The target is a CopG-family ribbon-helix-helix protein from an unclassified Okeania, possibly just one domain of it. The site spans a largely hydrophobic helical surface and the edge of a neighbouring strand.

Target sequence: MNKSGQKPHPLQNRKAQISIALTEETLKMLDTFRERKMTPPVTRSEAVDKILRNFIPIYNEMVEGSTIQIIKPDGSTQEISLD

The starting binder, a 94-residue miniprotein: SKKLTKEEQEFIAAILALGLALAGGDVTITISGNTITITLKENEEVDEEEIELKKSFFQLALNIAKEIQKDYPNDKFVQFVIKFAEFLIEFYSN

Folding the sequences together gives this model.
């Protein structure tokens, strides 16, 4: 096999694996999203990983005193108040 | 291997539904100091059918997060998901 010039990806992620059960409705939404909004289309696992990475910073930064604000397209802001 | 509890699975499902609705470039999340900023972009040439699809995703996230809230009534991230989904439904209804 003459693929000696090709390197493995140097930062191939190794992750702890978990098993989750999703409702049929959630799976349908996941499949619709990964087929329509990702280019090229990705596996269900890759889509889940991308989504979680988008929200992990929010979860990690929700500490006492954090402020959450929304900037609307017109530039105005709205604050989300948490208890 | 580590298995999620039922509550953790439902929590991830709510995050997935909300994330699916938002990952198309409608939202940018920026963190600076103690401020988490969520920036909404204008929809580009989105017809009514796509808007209704997004709203259905937000409604699903809301429903799931409300179910999770029954078991985690003081969880701040669950409160955020509920309030943000409610905001998005209203925003795309006007």
């Amino acid at each position: 096999m003459n693929k000696s010039g090709q390197k493995p990806h140097p930062l191939q992620n190794r992750k702890a694996q978990i098993s989750i059960a999703l409702t049929e409705e959630t799976l349908k939404m996941l499949d619709t999203f990964r087929e329509r909004k990702m280019t090229p289309p990705v596996t269900r696992s890759e889509a889940v990983d991308k989504i979680l990475r988008n929200f992990i910073p929010i979860y990690n930064e929700m500490v006492e005193g954090s402020t959450i604000q929304i900037i609307k397209p017109d530039g105005s802001t709205q604050e989300i108040s948490l208890d | 291997s580590k298995k999620l509890t039922k509550e953790e699975q439902e929590f991830i499902a709510a995050i997935l539904a909300l994330g699916l609705a938002l990952a198309g470039g409608d939202v940018t999340i920026t963190i600076s100091g103690n401020t988490i900023t969520i920036t909404l972009k204008e929809n580009e040439e989105v017809d009514e059918e796509e808007i209704e699809l997004k709203k259905s995703f937000f409604q699903l996230a809301l429903n799931i997060a409300k179910e999770i809230q029954k078991d985690y009534p003081n969880d701040k991230f669950v409160q955020f998901v509920i309030k943000f989904a409610e905001f998005l439904i209203e925003f795309y209804s006007n």

All structures here are predicted, and the changes in binding are computed from them rather than measured. Each mutant is compared with the parent sequence, meaning the best design so far. Residues are the binder's unless marked as the target's.

The T35H/I38L/K76W mutant is predicted to bind less strongly. In the parent, strand 2 runs along the target's strand, with T35 against target Q69 and the I38 backbone hydrogen-bonded to target Q69 and I71. K76 in helix 3 bonds to the backbone of target D83. The mutant cannot be placed reliably, so the cause stays open.

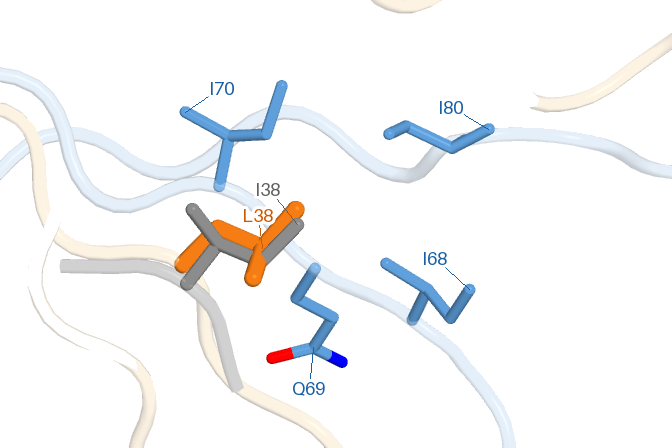
I38L near target I68, Q69 and I70, with the old side chain gray, the new one orange and target residues blue. These views use one predicted model apiece and draw its polar contacts as dashes; the discussion ignores those that don't recur across predictions.

Against the parent sequence, I15T/L16Y/I36S loses on predicted affinity. All three positions were making hydrophobic contacts: I15 and L16 of helix 1 with target F55, L22, V48 and I51, and I36 of strand 2 with target I58 and I68. Added polarity plausibly suits these surfaces poorly, though there is no dependable pose to check.

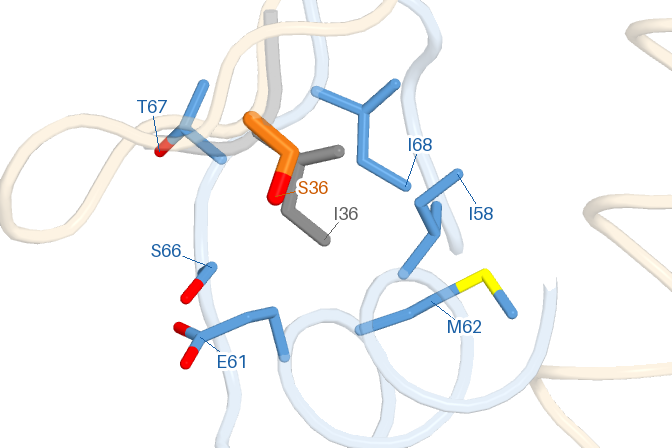
I36S beside target I58, E61 and I68.

For L16F alone, modelled binding is about as strong as the parent's. Leucine nestles against target L22, V48 and I51, whereas phenylalanine finds no consistent partner. The contacts don't explain the tie, and leucine stays.

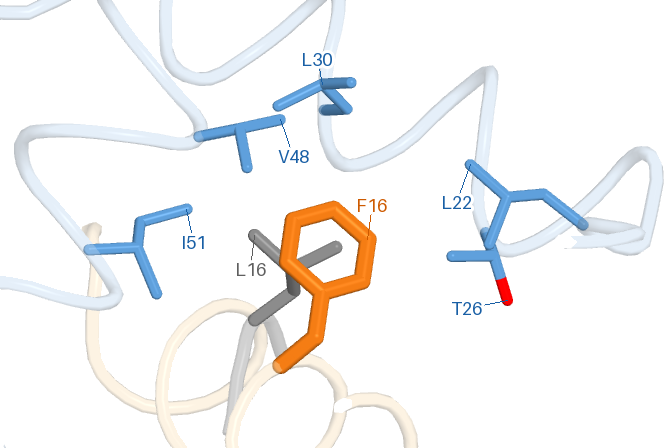
L16F near target L22, V48 and I51.

The I12A/F80M/F84Y mutant is expected to bind more weakly. I12 in helix 1 was touching target L52, while the two helix 3 rings covered a patch including target M62, I68, I70 and I80. Reduced hydrophobic burial is a reasonable guess, but the mutant's placement is uncertain.

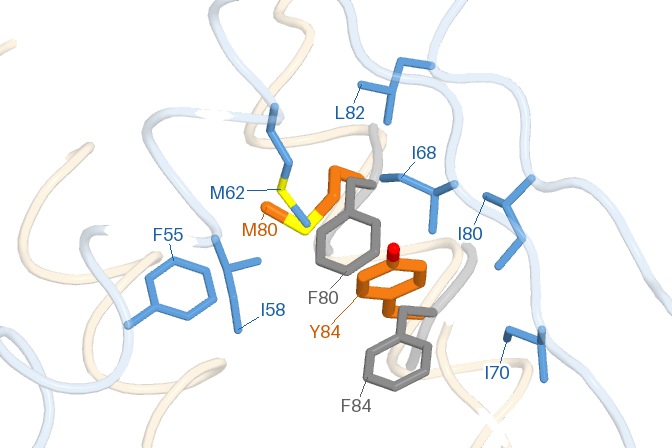
F80M and F84Y near target M62, I68, I70 and I80.

Compared with the still unchanged parent, L4M/A13E/F77Y wins on computed affinity and replaces it. In helix 1, A13 hardly reached target L22; glutamate lies against it and hydrogen-bonds to target T23 and T26. Loop residue M4 adds target I20, and Y77 in helix 3 keeps target I58, Y59 and M62 but leaves target F55. The new hydrogen bonds look useful, although no mutation is isolated here.

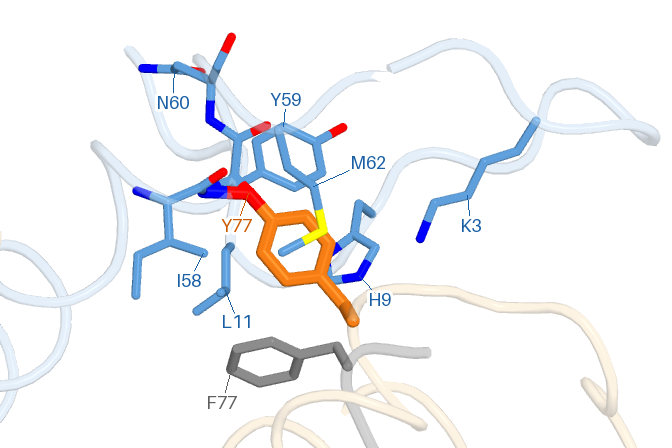
F77Y beside target I58, Y59 and M62.

With A21M/Y72D/Y77W, predicted binding is weaker than the new parent's. Neither M21 in helix 1 nor D72 in a loop holds a target contact. W77 reaches target F55, but hydrogen bonds from E13 to target T26 and from T35 to target T67 disappear, suggesting a less favorable seating.

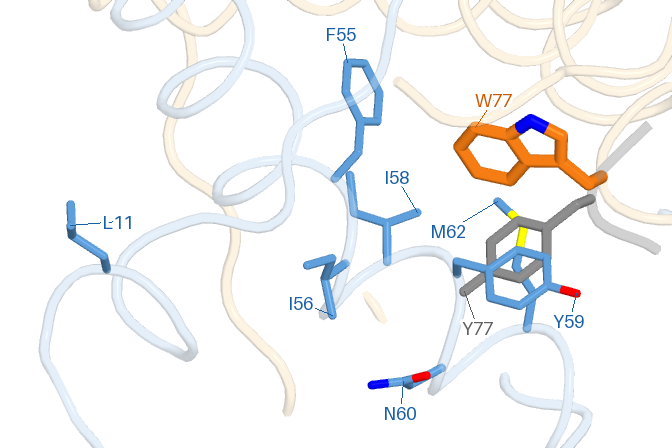
Y77W among target F55, I58, Y59 and M62.

The Q9N/A14L/E44D mutant is predicted to bind far more strongly and becomes the parent sequence. The shorter amide at position 9 in helix 1 keeps its bond to the backbone of target A21 and now rests against that residue too. L14 in the same helix and loop residue D44 make no lasting target contact, but I15 gains target I56 and Y59. Helix 1 may settle better, though the contacts only partly explain so large a gain.

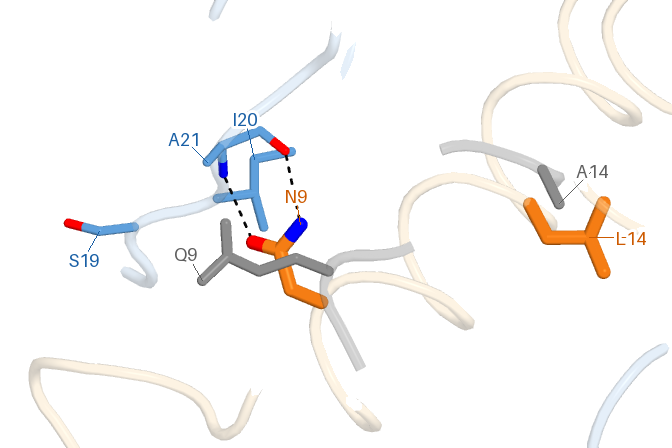
Q9N and A14L with target S19, I20 and A21.

Against that parent, L40W/E42W/F87V loses heavily on predicted affinity. W40 in strand 2 keeps its backbone pairing but gives up target I70, and W42 in the next loop simply retains target P73. In helix 3, valine lacks phenylalanine's reach to target I70 and K72. Uncovering target I70 from both sides may be the cost.

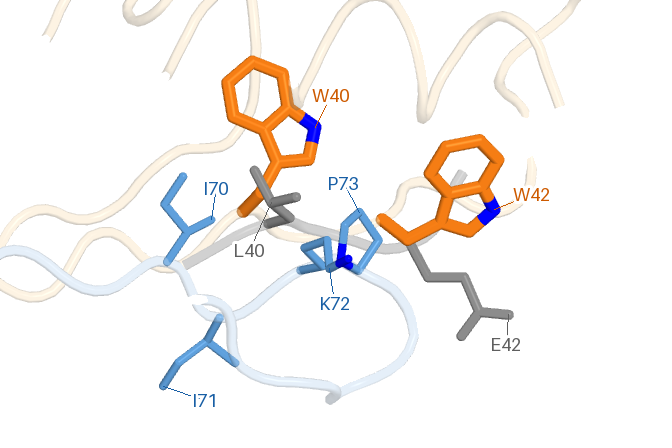
L40W and E42W along target I70 to P73.

For F80Q, computed binding is stronger than the parent's, and the mutation is kept. Glutamine gives up the ring's contacts with target I68 and I80, retains target M62 and L82, and hydrogen-bonds to the backbone of target S66. Meanwhile F84 picks up target I68. Either the bond or the repacking could contribute.

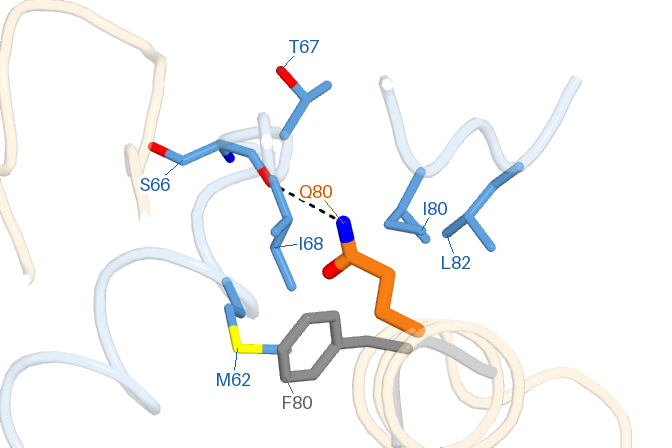
F80Q near target M62, S66 and L82.

The M4Y/L20W/S56G mutant is expected to bind far less strongly. Y4 rests on target I18, and position 56 in helix 2 only grazes target M29 either way. L20 in helix 1 sat among target L30, F33 and I51; tryptophan adds target T26, but I12 and I15 both lose target L52. The bulky ring may be displacing the helix.

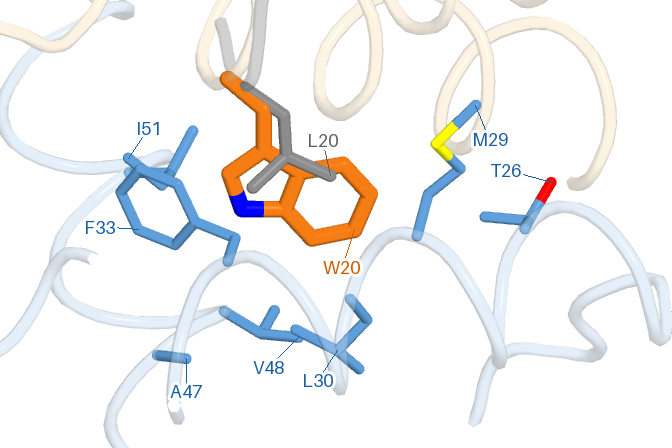
L20W among target T26, L30, F33 and I51.

Set against the parent, E13N/L20Y/T37H loses by a wide margin on modelled affinity. The shorter N13 bonds to target T26 and the backbone of target A21, but no longer to target T23. H37 in strand 2 trades packing on target I71 for a bond to target Q69. Y20 adds target M29, yet I12 again loses target L52, hinting that a large ring fits poorly at position 20.

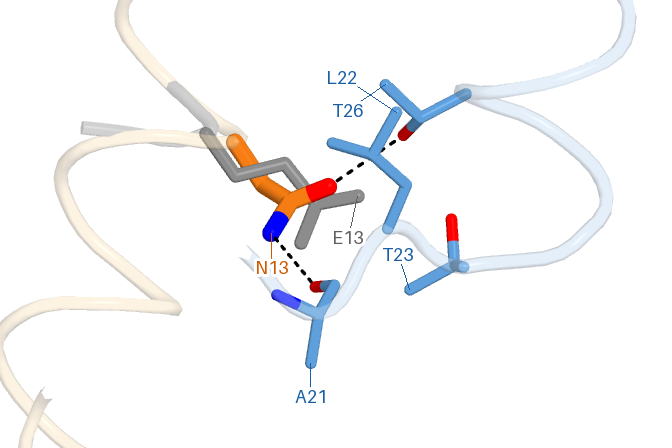
E13N beside target A21, L22, T23 and T26.

With I36F/E42K/V81A, predicted binding falls far below the parent's. F36 preserves the strand pairing, but its side chain shifts from target M62 and S66 to target I58 and I68. K42 still meets target P73, and position 81 in helix 3 remains marginal. Helix 1 loses contacts with target L52 and I56, so a packing disturbance may spread across the interface.

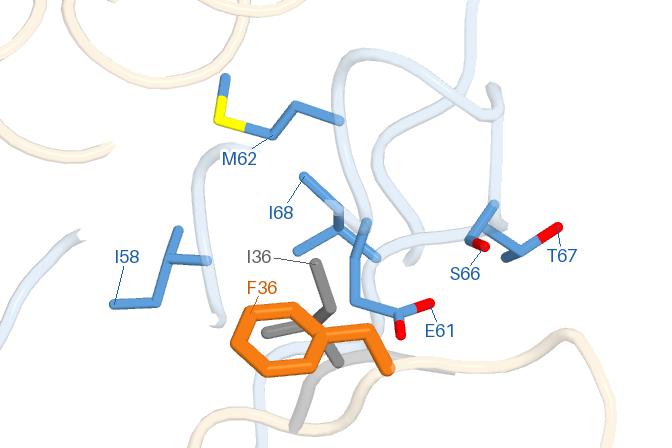
I36F among target I58, E61, M62 and I68.

The K76I/Q80V/F84V mutant is predicted to bind about as strongly, so the parent stays. I76 moves from target L82 to target M62 and V63, V80 exchanges the bond to target S66 for contact with target I68, and V84 loses target I70. Gains and losses along helix 3 may cancel.

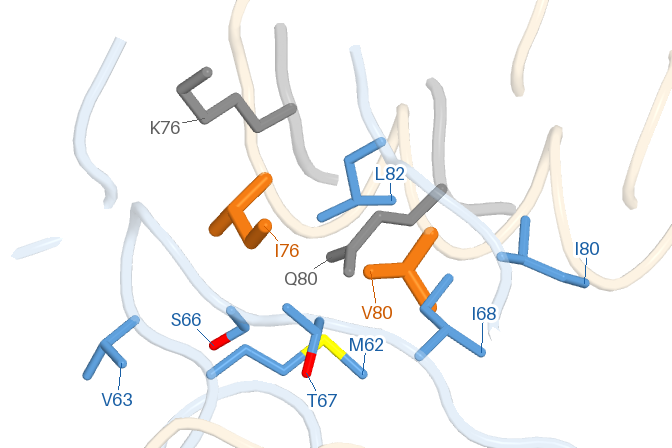
Q80V and K76I near target M62, V63, I68 and L82.

Against the parent sequence, the reversion Y77F loses on computed affinity. Phenylalanine still touches target Y59 and M62 and even adds target V63, while I12 and I15 lose target L52. This single change favors tyrosine, although no hydrogen bond from its hydroxyl to the target appears to explain why.

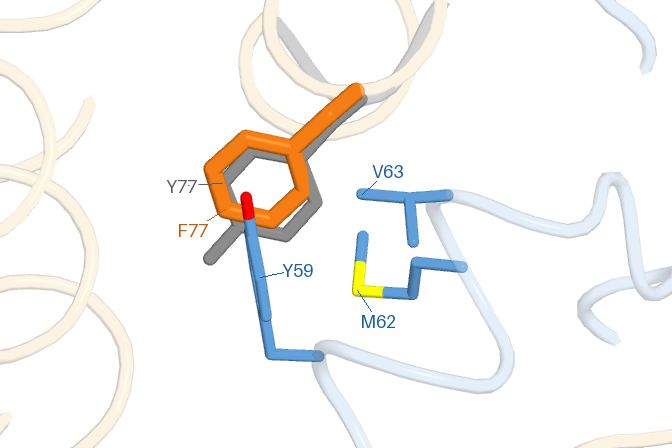
Y77F beside target Y59, M62 and V63.

For G24M/T39K/E42D, modelled binding is stronger, and all three mutations carry forward. Methionine gives the end of helix 1 a side chain to lay against target R36 and K37, probably along their aliphatic stems. K39 in strand 2 and D42 keep their respective partners, target I71 and P73. The salt bridge to target K37 also passes from E50 to D26.

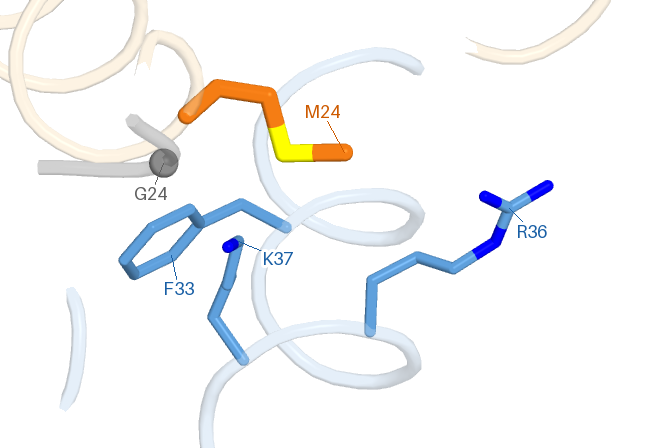
G24M near target F33, R36 and K37.

The L60S/F84M mutant is predicted to bind more strongly and becomes the parent. In helix 2, serine gives up target T26 but hydrogen-bonds to target E25, plausibly a better match for a carboxylate than leucine. The flexible M84 keeps target I68 and swaps target I70 for target M62. A17 and L20 gain target M29, while Q80 loses its bond to target S66, which therefore seems dispensable.

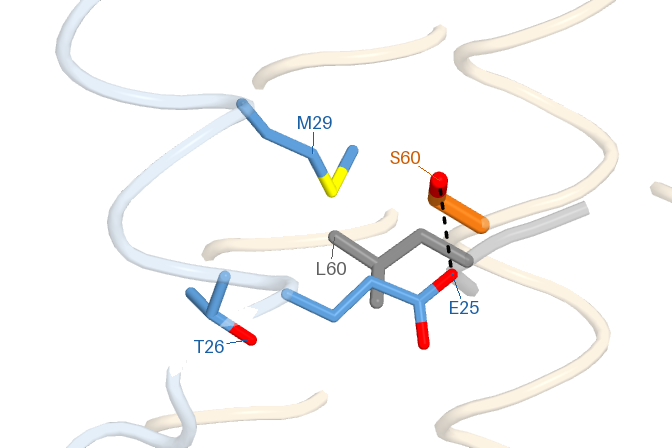
L60S beside target E25, T26 and M29.

Compared with this parent, E13M/L16N loses badly on expected affinity. Methionine cannot replace glutamate's hydrogen bonds to target T23 and T26, and asparagine puts an amide where leucine met target L22, V48 and I51. Either mismatch could matter, but no trustworthy pose emerges.

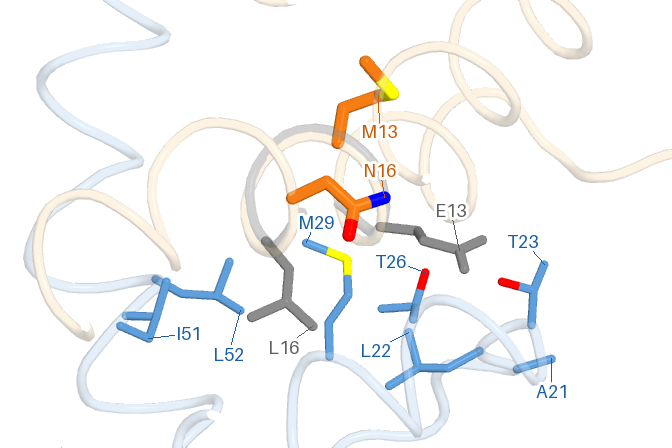
E13M and L16N laid onto the parent's pose, near target L22, T23, T26 and I51.

With A17S/F57Y, predicted binding roughly matches the parent's, and neither mutation is kept. S17 in helix 1 still touches target M29. Y57 in helix 2 keeps its packing and adds hydrogen bonds to the backbone of target M29 and F33, perhaps only repaying the cost of burying a hydroxyl.

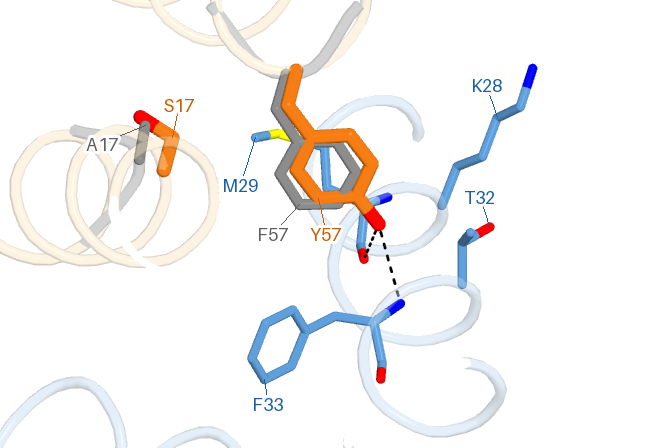
F57Y and A17S near target M29, T32 and F33.

The best design overall is the one produced by L60S/F84M, predicted to bind far more strongly than the start. It carries L4M, Q9N, A13E, A14L, G24M, T39K, E42D, E44D, L60S, F77Y, F80Q and F84M.

Final sequence: SKKMTKEENEFIELILALGLALAMGDVTITISGNTITIKLKDNDEVDEEEIELKKSFFQSALNIAKEIQKDYPNDKYVQQVIKMAEFLIEFYSN

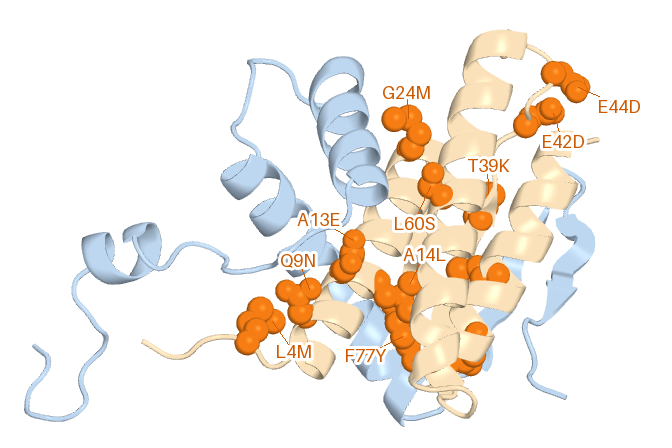
The final complex, with the target pale blue, the binder pale orange and side chains that differ from the start as orange spheres.

For this target, the predictions favor an aliphatic face on helix 1, with I12, I15, L16 and L20 against the target's hydrophobic helices. Around it they favor hydrogen-bonding side chains: N9 for the backbone of target A21, E13 for target T23 and T26, and S60 for target E25. M24 extends the packing to target K37. Residues 34 to 40 should pair by backbone with target T67 to I71, while helix 3 does best with tyrosine at 77, glutamine rather than phenylalanine at 80, and F87 covering target I70.

The predictions argue against large aromatics at 20, 36 and 40, polar replacements at 16 and 36, shrinking F87, and giving up E13's hydrogen bonds. Most of these preferences come from combined mutations, so they are less firmly assigned than those at 77 and 80.